The target is a SWIM-type domain-containing protein from Methylobacterium.

Target sequence: MSEIVFTVRSESDGAQYRLEASRTDRGIRFTCSCAAGLKGAHCQHRLALLLKDTRACVEVIDADVAALHQMAKGSHLMQAVEMMVQAQATVDEAQADLRRAKRVLATMLGG

Starting nanobody, numbered sequentially along the chain: QVQLVESGGGLVQPGGSLRLSCAASGFTSSILYTGWYRQAPGKQRELVARFTLFGKTNYADSVKGRFTISGDNAKNTVYLQMNSLKPEDTAVYYCNAAARGRFGGFGGTNYWGQGTQVTVSS

The two are predicted to dock like this:
């Protein structure tokens, strides 16, 4: 199967990084040449594309984004991304609740 | 600027149906999830239904089997089909959406509509 390649530009320093996706026996290999990606750490460039966010791409090719998502479909990688989205929704809800509680508290303290 | 506009609320008899719509505009990044919350008088706001970027849905136990959340990506619109409505479904219903942060951060940017009243009574 052919590799899918993306070039992204870092907003912080303007550097370009190469992202490569290919199918493996156990799912998908998706790498990035940025410092975090080379350390085997989570990096924003890969995560952005898995979340369909193409803002950093030097050139956006819709067919390549669709192919990435088809390749990732059902993989352990995509399950982890889905878990992150669900967890973030829970955090956002708790933070909103905390803000409301702080407003109620401020009212009861009289300012 | 980002806007979420709800519509479709109203007064309906028990057992009836309503379809709520939430039209989204002004987003510059991917929307990670959208959903519906409701708040009845004197109660805390509660999640009704959520729909993620990847098509995963979550429902409150009290609405499972009666309510269906769906989306139309071409129209940037999320729907809540509410069937078999009960008086305890009476609440203001709010649309919610979360967009990805600018520099790879999750969280931080949640948007809410103004709410639409749903009243279920005889």
């Amino acid at each position: 199967m052919s590799e899918i390649v993306f070039t992204v530009r870092s907003e912080s320093d303007g550097a370009q990084y190469r992202l490569e996706a290919s199918r493996t026996d156990r799912g998908i290999r998706f790498t990035c040449s940025c410092a975090a990606g080379l350390k085997g750490a989570h990096c924003q460039h890969r995560l952005a594309l898995l979340l369909k966010d193409t803002r950093a791409c030097v050139e956006v090719i819709d067919a390549d984004v669709a192919a990435l998502h088809q390749m990732a479909k059902g993989s352990h990688l995509m399950q982890a991304v889905e878990m992150m989205v669900q967890a973030q929704a829970t955090v956002d809800e708790a933070q909103a609740d905390l803000r409301r509680a702080k407003r109620v508290l401020a009212t009861m303290l009289g300012g | 600027q980002v806007q979420l506009v709800e519509s479709g609320g109203g007064l309906v008899q028990p057992g009836g149906s309503l379809r709520l719509s939430c039209a989204a505009s002004g987003f510059t990044s991917s929307i990670l999830y959208t959903g519906w919350y409701r708040q009845a008088p004197g109660k805390q706001r509660e999640l009704v239904a959520r729909f993620t970027l990847f098509g995963k849905t979550n429902y409150a136990d009290s609405v499972k089997g009666r309510f269906t959340i769906s989306g139309d990506n071409a129209k940037n619109t999320v729907y809540l089909q509410m069937n078999s409505l009960k008086p305890e479904d009476t609440a203001v219903y709010y649309c919610n959406a979360a967009a990805r942060g600018r520099f790879g951060g999750f969280g931080g940017t949640n948007y809410w509509g103004q709410g639409t009243q749903v009243t279920v009574s005889s």

All structures and binding effects here are model predictions, and none is an experimental finding.

## Mutant 1

Q: With aspartate in place of the binder's Ser29 and phenylalanine in place of its Arg100, is the prediction a gain, a loss or a wash?

A: A loss against the parent, the best design so far. Asp29 in CDR1 forms a salt bridge with the target's Arg55, but Phe100 in CDR3 gives up arginine's bridge to the target's Asp53. Either mutation could be responsible.

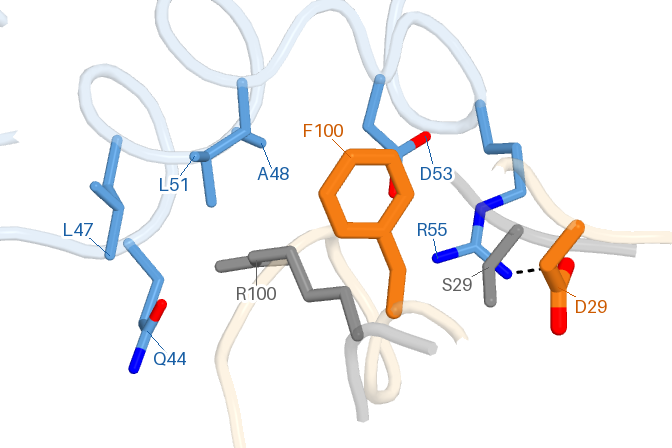
Positions 29 and 100 near the target's Leu51, Asp53 and Arg55, with old side chains gray, new ones orange and target residues blue. Dashes in these pictures mark polar contacts in a single prediction; some don't hold up in repeat predictions, and the text doesn't count them.

## Mutant 2

Q: Is methionine in place of the binder's Tyr33 likely to reinforce the modelled interaction?

A: No, it likely undermines it. This CDR1 tyrosine lies against the target's Ala89 and hydrogen-bonds to Asp92. Methionine reaches the target's Val85, Gln86 and Ala89 but has no hydroxyl, so the lost hydrogen bond may explain the decline.

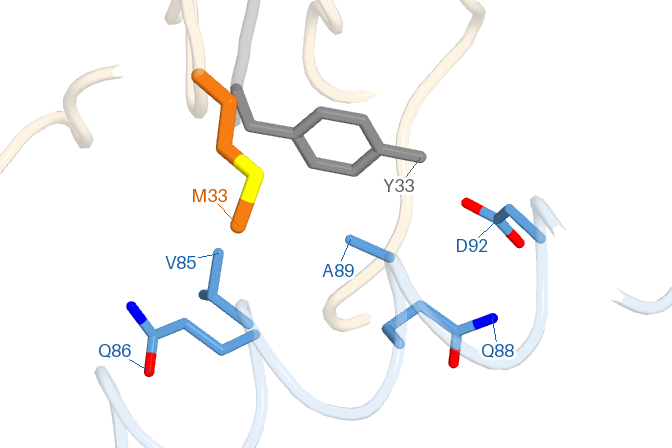
Methionine in place of Tyr33, near the target's Val85, Ala89 and Asp92.

## Mutant 3

Q: Does tryptophan in place of the binder's Phe54 give the target a stronger predicted partner?

A: No, a weaker one. Phe54 in CDR2 rests on a largely hydrophobic patch of the target: Leu51, Met78, Val81 and Glu82. Tryptophan keeps these contacts and adds Val85, so the contacts alone do not explain the loss. Perhaps the larger ring fits less comfortably.

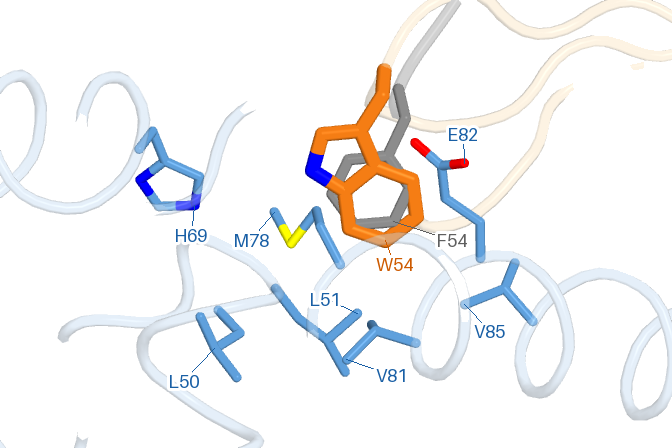
Tryptophan in place of Phe54, near the target's Leu51, Met78, Val81, Glu82 and Val85.

## Mutant 4

Q: Which is predicted to bind more tightly, the parent or a mutant with proline in place of Arg100 and isoleucine in place of Gly105?

A: Neither; they look equivalent. Proline loses the salt bridge to the target's Asp53 but still touches that residue, and gains a backbone hydrogen bond to Arg55. Ile105 adds contact with the target's Leu47. Gains and losses may cancel.

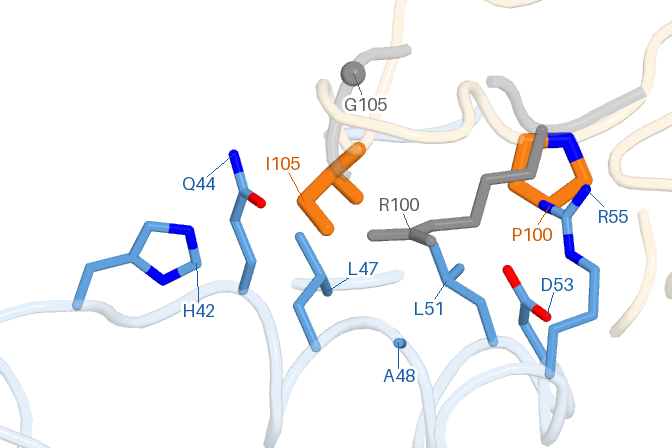
Proline at 100 and isoleucine at 105, near the target's Leu47, Asp53 and Arg55.

## Mutant 5

Q: Is the version with glycine in place of Phe103 predicted to be a better binder than the parent?

A: No, they are on par. The CDR3 ring's contact with the target's Glu11 disappears, while the binder's Phe106 picks up the target's Val85. The ring seems to contribute little here, and the starting design remains the parent.

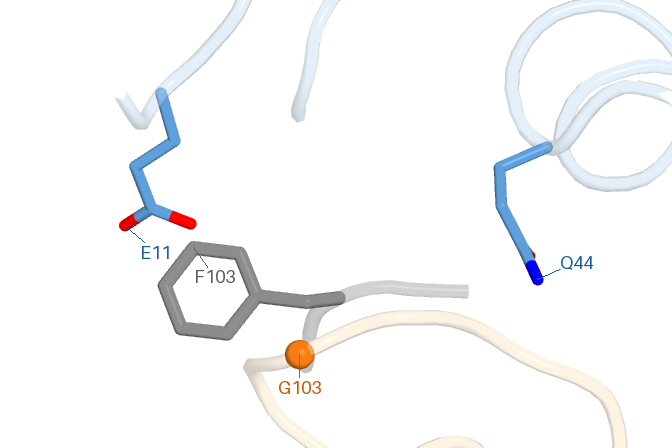
Glycine in place of Phe103, with the target's Glu11 and Gln44.

## Mutant 6

Q: Isoleucine in place of the binder's Leu53 and alanine in place of its Gly108: a predicted gain, loss or wash?

A: A gain, and this mutant becomes the parent. In CDR2, Ile53 keeps leucine's contact with the target's Lys52 but leaves Leu51. In CDR3, Ala108 grazes the target's Gln88 and Asp92, where glycine had no lasting contact. The binder's Ser30 also gains hydrogen bonds to the target backbone at Lys52 and Asp53. The loops may sit better, though neither mutation can be credited alone.

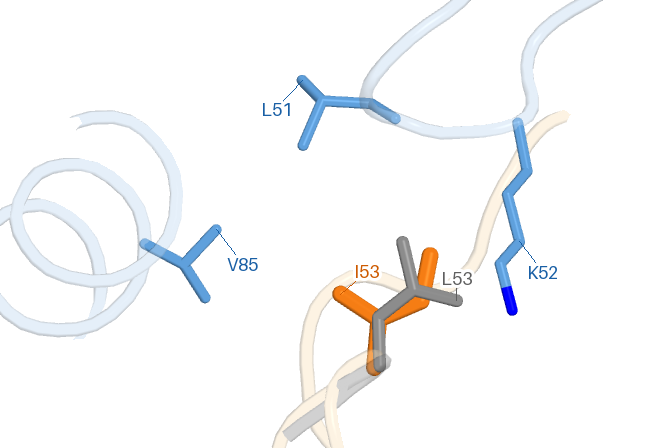
Isoleucine in place of Leu53, near the target's Leu51, Lys52 and Val85.

## Mutant 7

Q: Are glutamate in place of the binder's Leu32 and valine in place of its Gly101 expected to reinforce binding?

A: No, they likely undermine it severely. Leu32 sits against the target's Leu51, which glutamate only brushes, and a charge is a poor match for that greasy surface. Val101 keeps the backbone hydrogen bond to the target's Arg55, but its branching may strain CDR3. The binder's Ser30 also loses bonds to the target backbone.

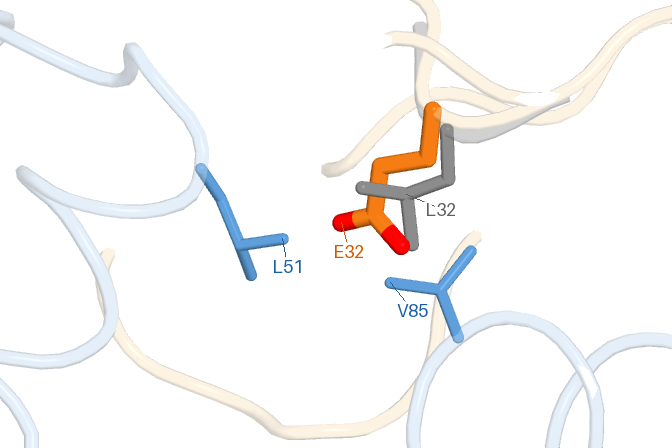
Glutamate in place of Leu32, near the target's Leu51 and Val85.

## Mutant 8

Q: Would glutamine in place of the binder's Arg102 make a stronger partner in the model?

A: No, an equivalent one. In this parent, the arginine merely skims the target's Arg55, and glutamine is just as loosely engaged with Glu11 and Arg55. The positive charge appears dispensable.

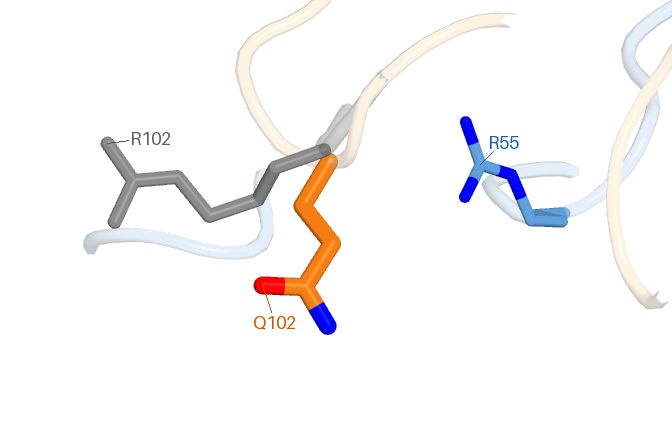
Glutamine in place of Arg102, beside the target's Arg55.

## Mutant 9

Q: Compare the parent with a mutant carrying glutamine in place of Ala98 and tyrosine in place of Gly101. Which has the tighter predicted binding?

A: The parent, by a wide margin. Gln98 turns a glancing contact with the target's Asp92 into a hydrogen bond, but Tyr101 loses glycine's backbone bond to the target's Arg55. Both mutants with a larger residue at 101 fare badly, suggesting limited room, although each carries another mutation.

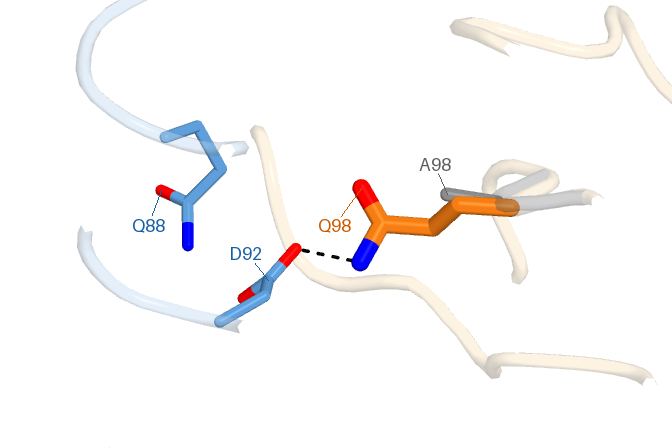
Glutamine in place of Ala98, near the target's Gln88 and Asp92.

## Mutant 10

Q: Does tyrosine in place of Ala98 make a better binder than the parent, as computed?

A: No, they are on par. Tyr98, at the base of CDR3, packs against and hydrogen-bonds to the target's Asp92 and Ala89, the latter through its backbone. The binder's Tyr33 loses those same partners and turns to the target's Val85 and Gln86. One tyrosine seems simply to take over from the other.

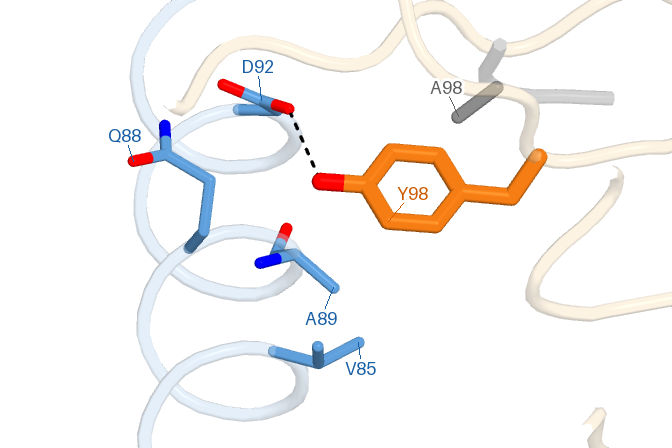
Tyrosine in place of Ala98, near the target's Val85, Ala89 and Asp92.

## Mutant 11

Q: Does the model give a gain, a loss or a wash for alanine in place of the binder's Gly101 and aspartate in place of its Gly107?

A: A wash. Ala101 preserves the backbone hydrogen bond to the target's Arg55, and Asp107, like glycine, is only marginally in contact with the target's Gln88. Position 101 apparently has room for a methyl group.

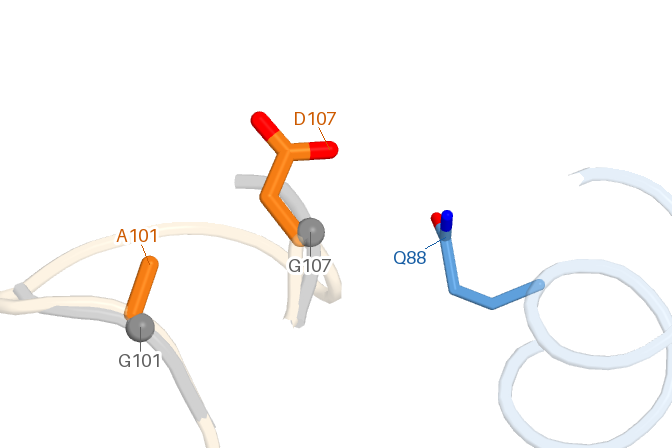
Alanine at 101 and aspartate at 107, with the target's Gln88.

## Mutant 12

Q: Is aspartate in place of the binder's Ser29, on its own, likely to strengthen the predicted interaction?

A: No, it likely weakens it. Aspartate keeps serine's contact with the target's Arg55 and adds a salt bridge, but the binder's Arg102 now lies against that same arginine. Repulsion, or the cost of stripping water from the carboxylate, may outweigh the bridge.

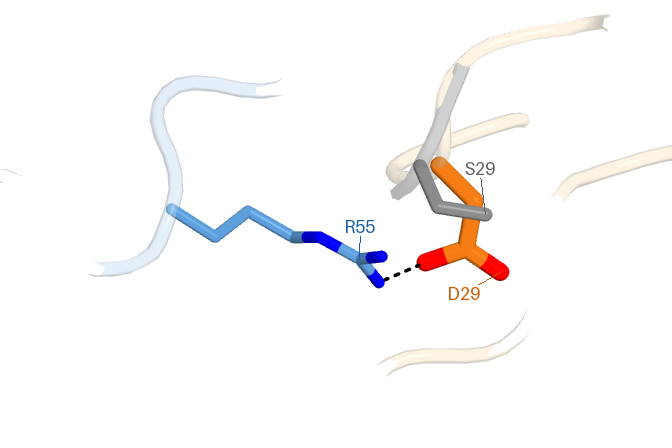
Aspartate in place of Ser29, beside the target's Arg55.

## Mutant 13

Q: Do tyrosine in place of the binder's Ser30 and tyrosine in place of its Arg102 give the target a stronger predicted partner?

A: No, a weaker one. Ser30 hydrogen-bonds to the target backbone at Leu51, Lys52 and Asp53, whereas Tyr30 only leans on that loop. Tyr102 settles against the target's Arg55, which the binder's Ser29 no longer touches. The lost bonds are a plausible cause, though the mutations are not separated.

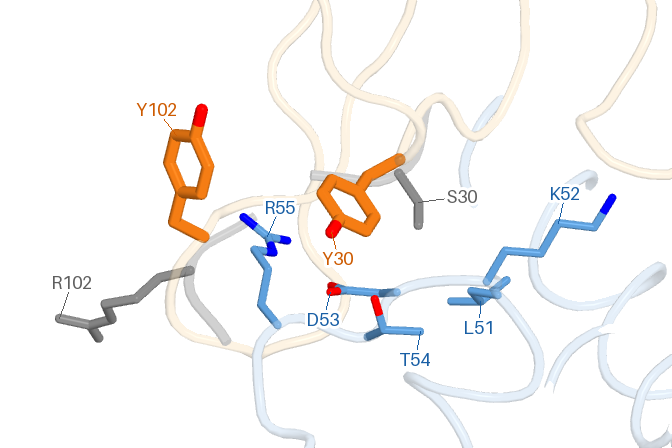
Tyrosines at 30 and 102, near the target's Leu51, Lys52, Asp53 and Arg55.

## Mutant 14

Q: Which should bind more tightly in the model, the parent or the mutant with aspartate in place of Gly105?

A: Neither; they look alike. Glycine only grazes the target's Gln44, and aspartate finds no steady partner. Its charge probably stays in water, where it costs little.

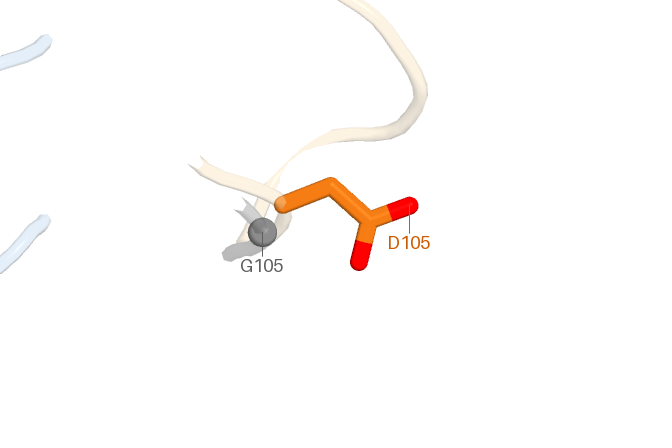
Aspartate in place of Gly105, with no target residue close enough to draw.

## Mutant 15

Q: Is the version with isoleucine in place of Arg100 and serine in place of Asn110 predicted to be the better binder?

A: No, it is poorer. Ile100 still touches the target's Leu51 and Asp53, but lacks arginine's salt bridge to Asp53 and hydrogen bond to Gln44. Ser110, shorter than asparagine, loses the hydrogen bond to the target's Asp92. Either polar loss could matter.

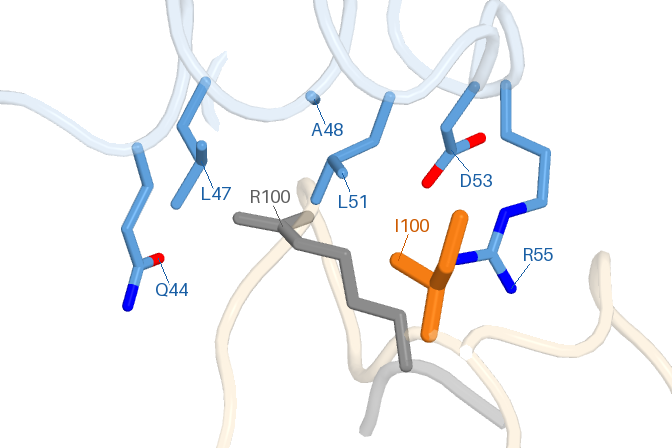
Isoleucine in place of Arg100, near the target's Gln44, Leu51 and Asp53.

## Mutant 16

Q: Glycine in place of Phe103, on the current parent: a predicted gain, loss or wash?

A: A gain, and this mutant becomes the parent. Here the ring lies against the target's His45, Ala48 and Ala56. Glycine gives up these contacts, and the binder's Ser30 and Arg100 lose some hydrogen bonds, so contacts do not explain the gain. CDR3 may settle more easily without the ring. The same mutation is neutral in mutant 5, so its effect seems to depend on the background.

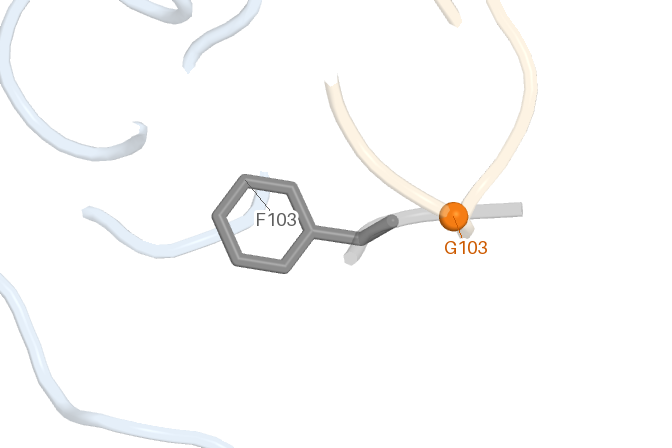
Glycine in place of Phe103, with the old binder laid onto the new pose and no target residue close enough to draw.

## Mutant 17

Q: Are asparagine in place of the binder's Phe54 and tyrosine in place of its Arg100 expected to reinforce the interaction?

A: No, they likely undermine it, and the binder shifts on the target. Asn54 hydrogen-bonds to the target's Glu82 but abandons Leu51, Met78 and Val81. Tyr100 moves to the target's Gln44 and Leu47, away from Asp53 and Arg55. Losing both hydrophobic burial and a salt bridge may loosen the original pose.

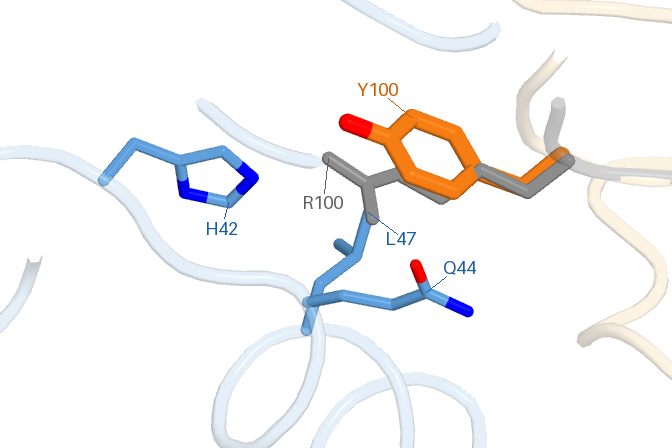
Tyrosine in place of Arg100 near the target's His42, Gln44 and Leu47, with the old binder laid onto the new pose.

## Mutant 18

Q: Does tyrosine in place of the binder's Arg100, alone, make a stronger predicted partner than the parent?

A: No, a weaker one. Tyrosine keeps the packing against the target's Ala48, Leu51 and Asp53, but the salt bridge goes, as do the backbone bonds from binder positions 100 and 101 to the target's Arg55. The proline mutant lacks the bridge yet bonds to Arg55 and holds level, so backbone placement may matter alongside charge.

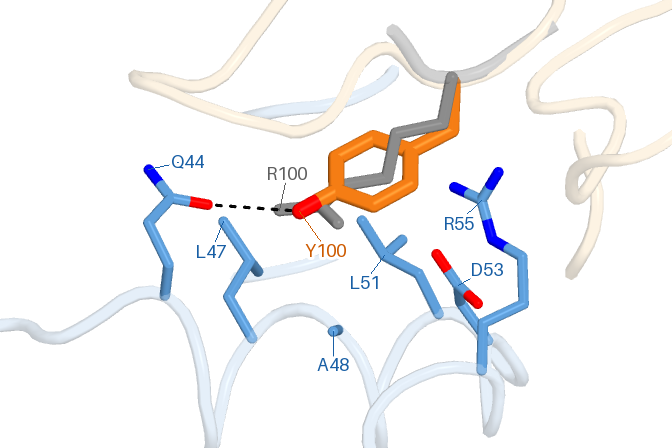
Tyrosine in place of Arg100, near the target's Ala48, Leu51, Asp53 and Arg55.

## What the predictions favor

The best design is mutant 16, with isoleucine in place of Leu53, glycine in place of Phe103 and alanine in place of Gly108. It is predicted to bind far better than the start, with moderate confidence in the modelled interface.

Final sequence: QVQLVESGGGLVQPGGSLRLSCAASGFTSSILYTGWYRQAPGKQRELVARFTIFGKTNYADSVKGRFTISGDNAKNTVYLQMNSLKPEDTAVYYCNAAARGRGGGFGATNYWGQGTQVTVSS

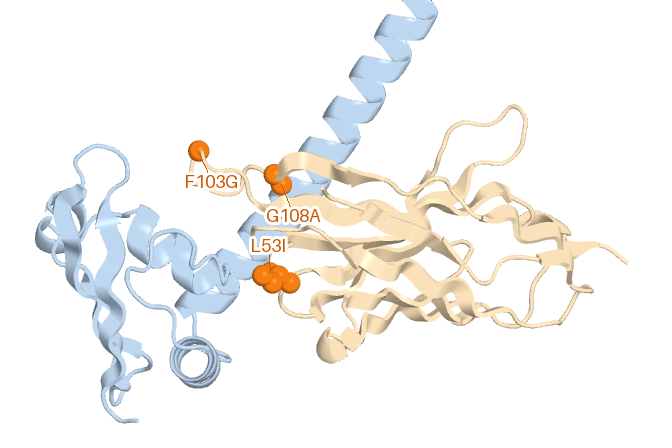
The final complex, with the target pale blue, the binder pale orange and side chains that differ from the start as orange spheres.

The predictions favor hydrophobic side chains over the target's Leu47, Leu51, Met78, Val81, Met84 and Val85, supplied by the binder's Leu32, Phe54 and Phe106, the last of which is never varied. At binder position 54, phenylalanine does better than the larger tryptophan.

Around this patch, the target favors well-placed polar groups. Its loop from Lys52 to Arg55 and the adjoining Leu51 suit a small hydrogen-bonding residue at binder position 30, arginine at 100, and glycine or alanine at 101. Its Asp92 suits hydrogen-bond donors such as the binder's Tyr33 and Asn110. Binder positions 102, 105 and 107 look tolerant, and 103 needs no side chain.

The predictions argue against aspartate at binder position 29, methionine at 33 and aromatic rings at 100. On the weaker evidence of paired mutations, they also discourage a charge at 32, a small polar residue at 54, and bulk at 30 or 101.